Side-chain substitutions in a nanobody against a nuclear transport factor 2 family protein

The target was a nuclear transport factor 2 family protein from Micrococcales, possibly a single domain of it: MTTTRTPEEVFAHHGQTLGGEDLEGIISDYADDAILIVQGKVYRGKDGARQVFIQLLSDVPQAQWELETVFADDVLYLGWKATGGGRKVENGVDTFIFADGMIRVQTVVYTVQPA

The starting nanobody, numbered sequentially like the target, was: EVQLVESGGGLVQPGGSLRLSCAASGRSLSSFTMAWFRQAPGQEREFVAGIRWSDGSTLYADSVRGRFTNSRDNSKNTLYLQMNSLRAEDTAVYYCAATNFYSRSFNTFAAFLRYWGQGTLVTVSS

Backbone model:
Amino acid sequence: MTTTRTPEEVFAHHGQTLGGEDLEGIISDYADDAILIVQGKVYRGKDGARQVFIQLLSDVPQAQWELETVFADDVLYLGWKATGGGRKVENGVDTFIFADGMIRVQTVVYTVQPA
Amino acid sequence: EVQLVESGGGLVQPGGSLRLSCAASGRSLSSFTMAWFRQAPGQEREFVAGIRWSDGSTLYADSVRGRFTNSRDNSKNTLYLQMNSLRAEDTAVYYCAATNFYSRSFNTFAAFLRYWGQGTLVTVSS
């Protein structure tokens, strides 16, 4: 039995911590050398992830999420919608690359609209 | 923080009906997807029915489709499960659960259930 989380296990934890707005829990899934590219801007490591999720949780606080996932080996394509705080996202798209039980690369695009 | 409390369980004869309630406190359910699970002695916990609070979209396990109906009352912050045509195999502790995630894939949705009630016992016996 391996002790390394699978991509699916990492993503399940990511969803649990995001849904609970647990910023430290969210960040714990990111590798120290992670790369996040959000709206074309680069964020690095756990500090970069912190900046990204502070912004996302501010954009759609206490959100209800709708997800569509496609896993292929260590890659996840995620389509998502969110509604919270009188705002919505209908066009969220992420790609994740996992390594060693952590999120190593993530790209994100989304547009915030009035709900 | 959400707390969920189930009620309405009891002893009922085969073919009978029962309505379970799940009252939520702490937060409005408007951003939540709710589900019923059940667990018979010695069995794994089993999905029964789910409902997305915002639009009433429902899912049912095949074993209960056509017999059980989810519904909600926004003003009381309460989820209901109407159980009709009950059978001995419906005997179980029924749990209410909640998440702020939705997916048409049950496995994705179930992985994100965050809040659970303590359960209410339903016994179907002659």

All structures and binding outcomes described here were predicted by computation, and none came from an assay.

The first variant carried S57R in the nanobody's CDR2 and was expected to be a stronger binder than the starting design. Neither serine nor arginine made a steady contact with the target in these models. The gain appeared in CDR3, where the nanobody's T108 came to rest against target L67, so the contacts offered no direct explanation. R57 was kept in the parent sequence, the best design so far and the basis for each new variant.

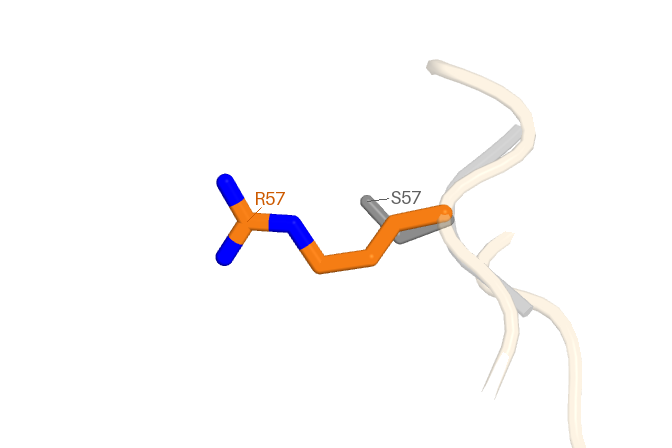
S57R, with no target residue near enough to draw; close-ups show the old side chain in gray, the new one in orange and target residues in blue. In every panel, a dashed line is a polar contact in that particular model; a bond that most other predictions lack is treated as absent in the text.

Y102H, in CDR3, was expected to make the nanobody a much weaker binder. Tyrosine had lain against target E66 while its backbone formed hydrogen bonds with the backbones of target W65 and L67, pairing the loop with a strand of the target. With histidine, the complex could not be modelled reliably. The smaller, more polar ring may have given that pairing too little support, and the parent sequence kept Y102.

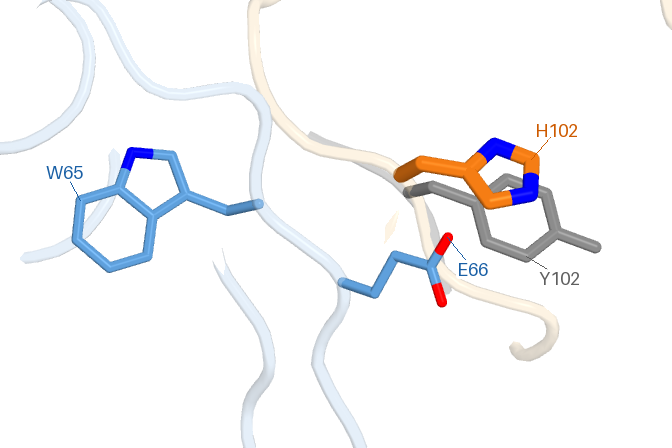
Y102H beside target W65 and E66.

With Y102K, the expectation was again a far weaker binder. Lysine might seem a natural partner for the acidic E66 of the target, but no dependable binding arrangement emerged. A flexible, charged chain apparently could not replace the broad, flat face of the ring, and the substitution was dropped.

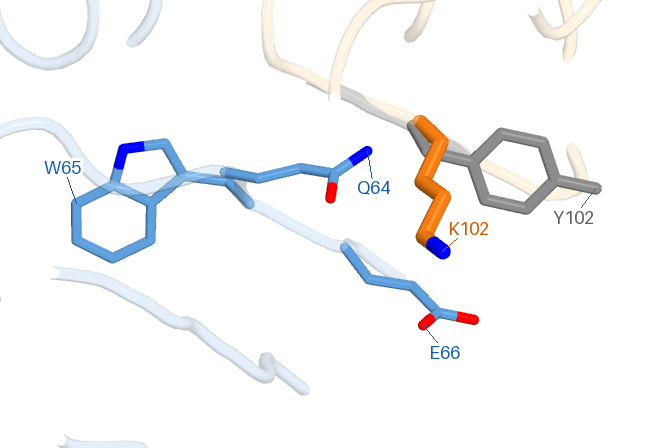
Y102K beside target Q64, W65 and E66.

The Y102T variant was also expected to be a much weaker binder, and its placement on the target was uncertain. Threonine has a hydroxyl group and generally suits strands, but it is probably too short to cover target E66 as tyrosine did. The parent sequence was unchanged.

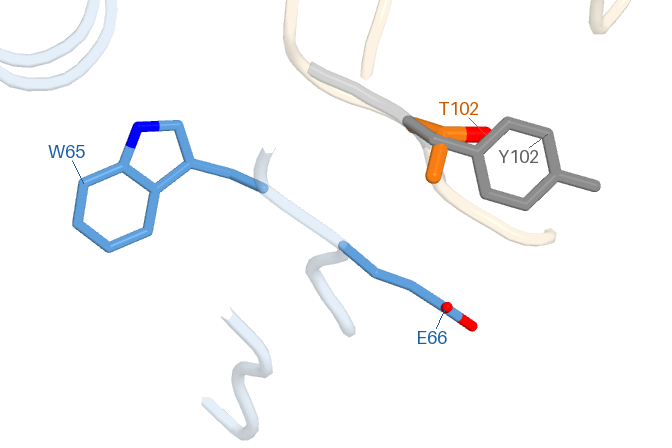
Y102T beside target W65 and E66.

The next variant combined Y102F and T108I, both in CDR3, and was expected to be a stronger binder. Phenylalanine preserved the backbone pairing with target W65 and L67 and the packing against E66, suggesting that the tyrosine hydroxyl was dispensable. At nanobody position 108, threonine had touched target L67 and donated or accepted a hydrogen bond with T69. Isoleucine instead met F11 on the target's helix, a fitting partner for a nonpolar side chain. Neither substitution could be credited alone, and both entered the parent sequence.

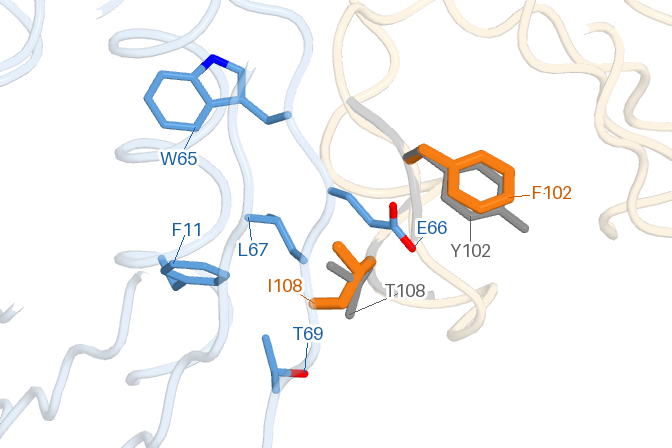
Y102F and T108I among target F11, W65, E66, L67 and T69.

A stronger binder was also expected from F112L, farther along CDR3. Phenylalanine had contacted target F11, A12, G15 and L67, whereas leucine lay against only A12 and G15, small helix residues that allow a close approach. Meanwhile, the nanobody's I108 reached target F71, and the backbone of its L113 regained a hydrogen bond to target Q16 seen in the starting design. The smaller side chain may have let the surrounding loop settle more favorably. L112 was carried forward.

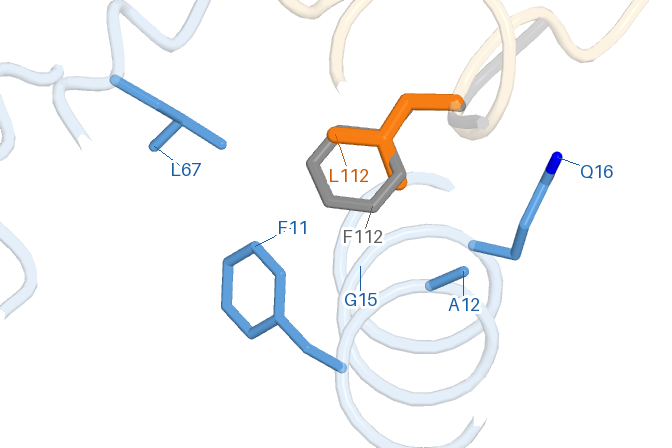
F112L among target F11, A12, G15, Q16 and L67.

At the neighboring position, L113M gave a variant expected to be a stronger binder still. Both residues bonded to target Q16 through the backbone, so the new side chain added no direct contact. Elsewhere in the nanobody, S105 gained a hydrogen bond to target T69 and R114 lost its packing against target G19. Flexible methionine may have eased the fit of the loop, although the contacts left the cause open. M113 joined the parent sequence.

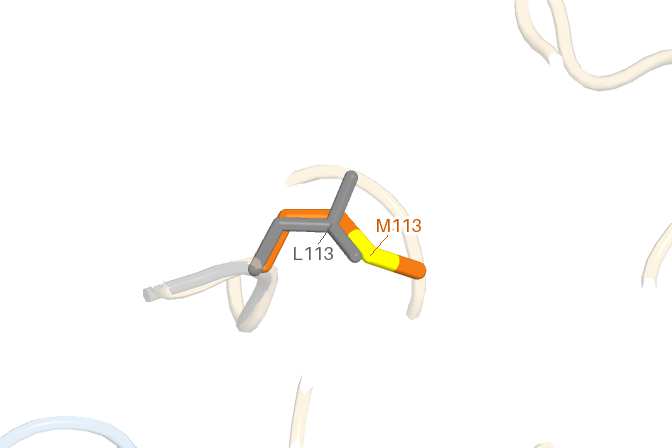
L113M, with no target residue close enough to appear.

F32Y, in CDR1, was expected to leave binding about the same. Phenylalanine only grazed target Q64, and tyrosine did no more. The added hydroxyl found no steady partner on the target, and the parent sequence retained F32.

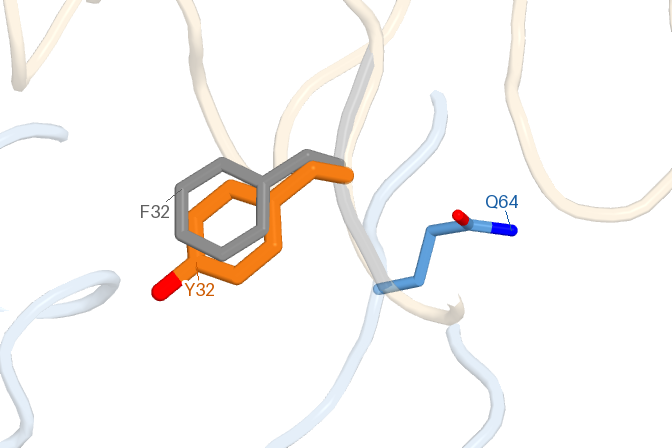
F32Y near target Q64.

The L112I variant was expected to be a far weaker binder. Isoleucine touched the same target residues as leucine, A12 and G15, and the nanobody's R114 even recovered its contact with target G19, so the contacts did not account for the loss. Shape was a possible cause. Isoleucine branches right beside the backbone, unlike leucine and the original phenylalanine, and may have crowded the loop where it approached the helix. L112 stayed.

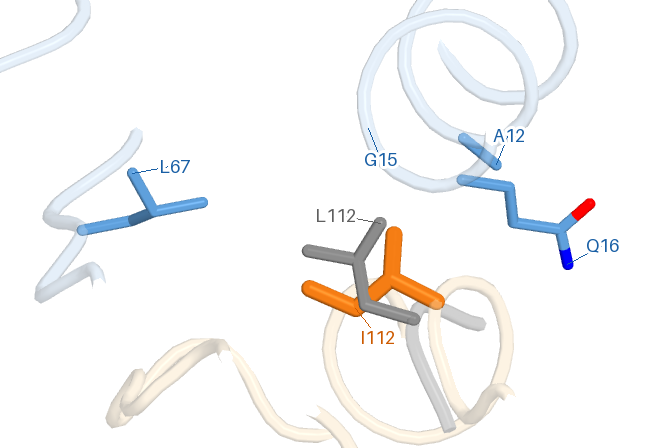
L112I among target A12, G15, Q16 and L67.

Together, F102E and I108V were expected to produce a much weaker binder. In the parent sequence, F102 had paired with the target's strand and I108 had packed against target F11 and F71, but the variant yielded no trustworthy complex. Glutamate removed the ring and could have repelled target E66, while the shorter valine offered less nonpolar surface. The result agreed with the earlier losses at position 102, but the two effects could not be separated. Neither substitution was kept.

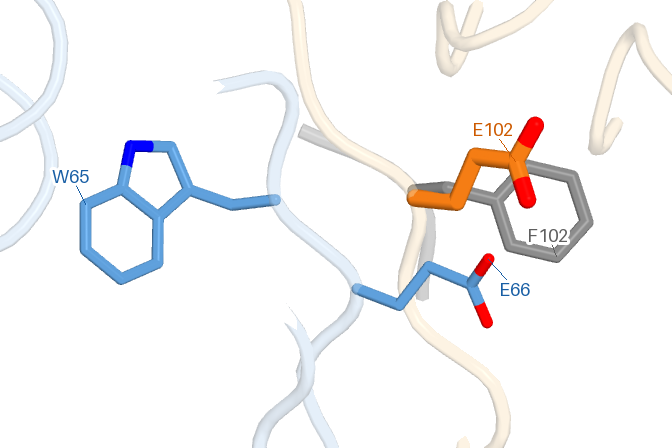
F102E, from the variant that also carried I108V, beside target W65 and E66.

For F109L, in CDR3, the expectation was a stronger binder. Neither side chain touched the target steadily, and the only change at the interface was the loss of the hydrogen bond between nanobody S105 and target T69. The benefit may have arisen within the loop itself, since the contacts did not explain it. L109 became part of the parent sequence.

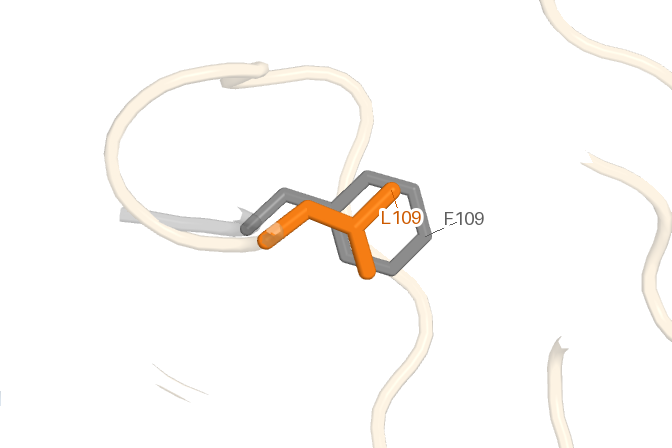
F109L, with no target residue within drawing distance.

I108Y was expected to yield a far weaker binder. Tyrosine kept the contacts that isoleucine had made with target F11 and F71 and added T69, while nanobody S103 gained a hydrogen bond to the backbone of target L67. More contacts therefore did not mean a better prediction. The large, rigid ring and its polar tip may have fitted poorly in a nonpolar space suited to a compact side chain, and I108 remained.

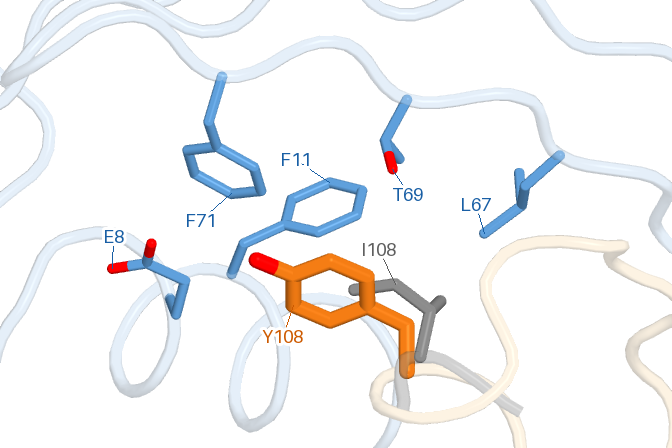
I108Y among target E8, F11, L67, T69 and F71.

The F102W variant was expected to bind about as well as the parent sequence. Tryptophan maintained the backbone hydrogen bonds to target W65 and L67 and lay against E66. In the nanobody, the backbone of S31 gained a hydrogen bond to target Q64, while L112 lost a contact it had by then formed with target Q16. Position 102 thus seemed to accept large, mostly nonpolar aromatic rings, with no advantage from extra bulk. F102 was retained.

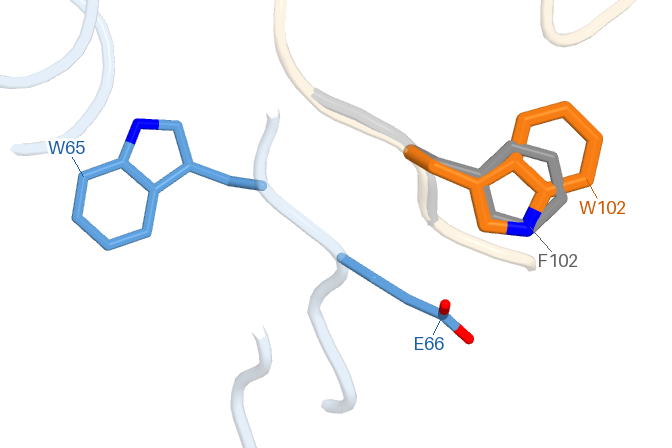
F102W beside target W65 and E66.

With F101I, in CDR3, the nanobody was expected to be a weaker binder. Phenylalanine had spanned the target from G15 and G19 on the helix to W65 and L67 on the strand. Isoleucine kept only the strand contacts, and the nanobody's I108 also lost touch with target F71. Glycines leave a helix backbone exposed, and a flat ring could probably cover that surface where the shorter, branched chain could not. The parent sequence kept F101.

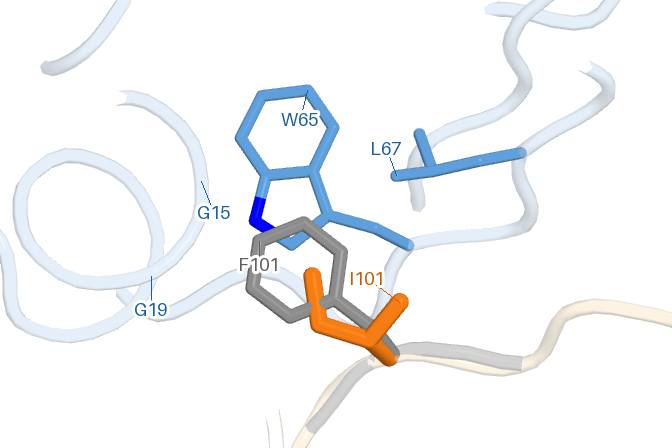
F101I among target G15, G19, W65 and L67.

S103T, also in CDR3, brought no appreciable change in expected binding. Serine had made only marginal contact with target L67, whereas threonine packed against it and formed a hydrogen bond to its backbone. Nanobody S105 also regained its bond to target T69. These additions may have done little more than replace interactions with water, and the substitution was not adopted.

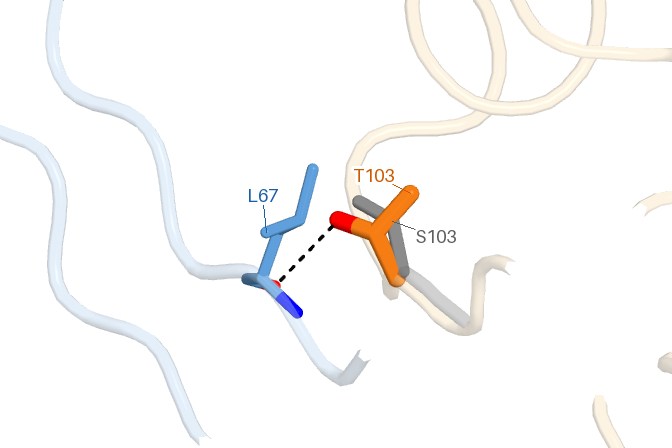
S103T beside target L67.

The best design overall carried S57R, Y102F, T108I, F109L, F112L and L113M. It was expected to be a far stronger binder than the starting nanobody, and its interface was modelled with confidence. Its sequence was: EVQLVESGGGLVQPGGSLRLSCAASGRSLSSFTMAWFRQAPGQEREFVAGIRWSDGRTLYADSVRGRFTNSRDNSKNTLYLQMNSLRAEDTAVYYCAATNFFSRSFNILAALMRYWGQGTLVTVSS

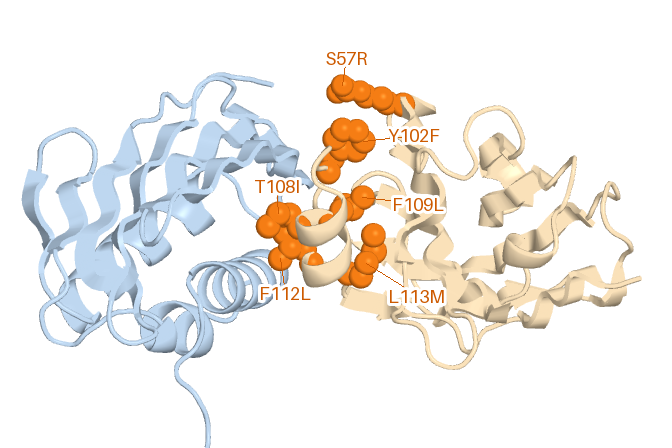
The whole final complex, with the target in pale blue, the nanobody in pale orange and the side chains that differ from the start as orange spheres.

The predictions favored a binder whose CDR3 paired with the target's strand and covered the adjacent helix. Nanobody N100 and F102 bonded backbone to backbone with target W65, and F102 did so with L67 as well. Along the helix, the backbones of nanobody A111 and M113 bonded to target Q16, while N100 and R114 bonded to the backbone of G19. From CDR2, S54 bonded to target Q64, and R52 and R57 formed salt bridges with E66, although the R57 bridge had not been evident when that residue was introduced.

Among nanobody side chains, the predictions favored phenylalanine at 101 to span helix and strand, a large aromatic ring at 102 over target E66, compact isoleucine at 108 against target F11 and F71, and leucine at 112 against target A12 and G15. Leucine at 109 and methionine at 113 were also favored, with no steady side-chain contact to explain why. The predictions argued against small polar or charged residues at 102, histidine included, against tyrosine at 108, and against isoleucine at 101 or 112. Throughout, the shape of a side chain appeared to matter more than how many target residues it touched.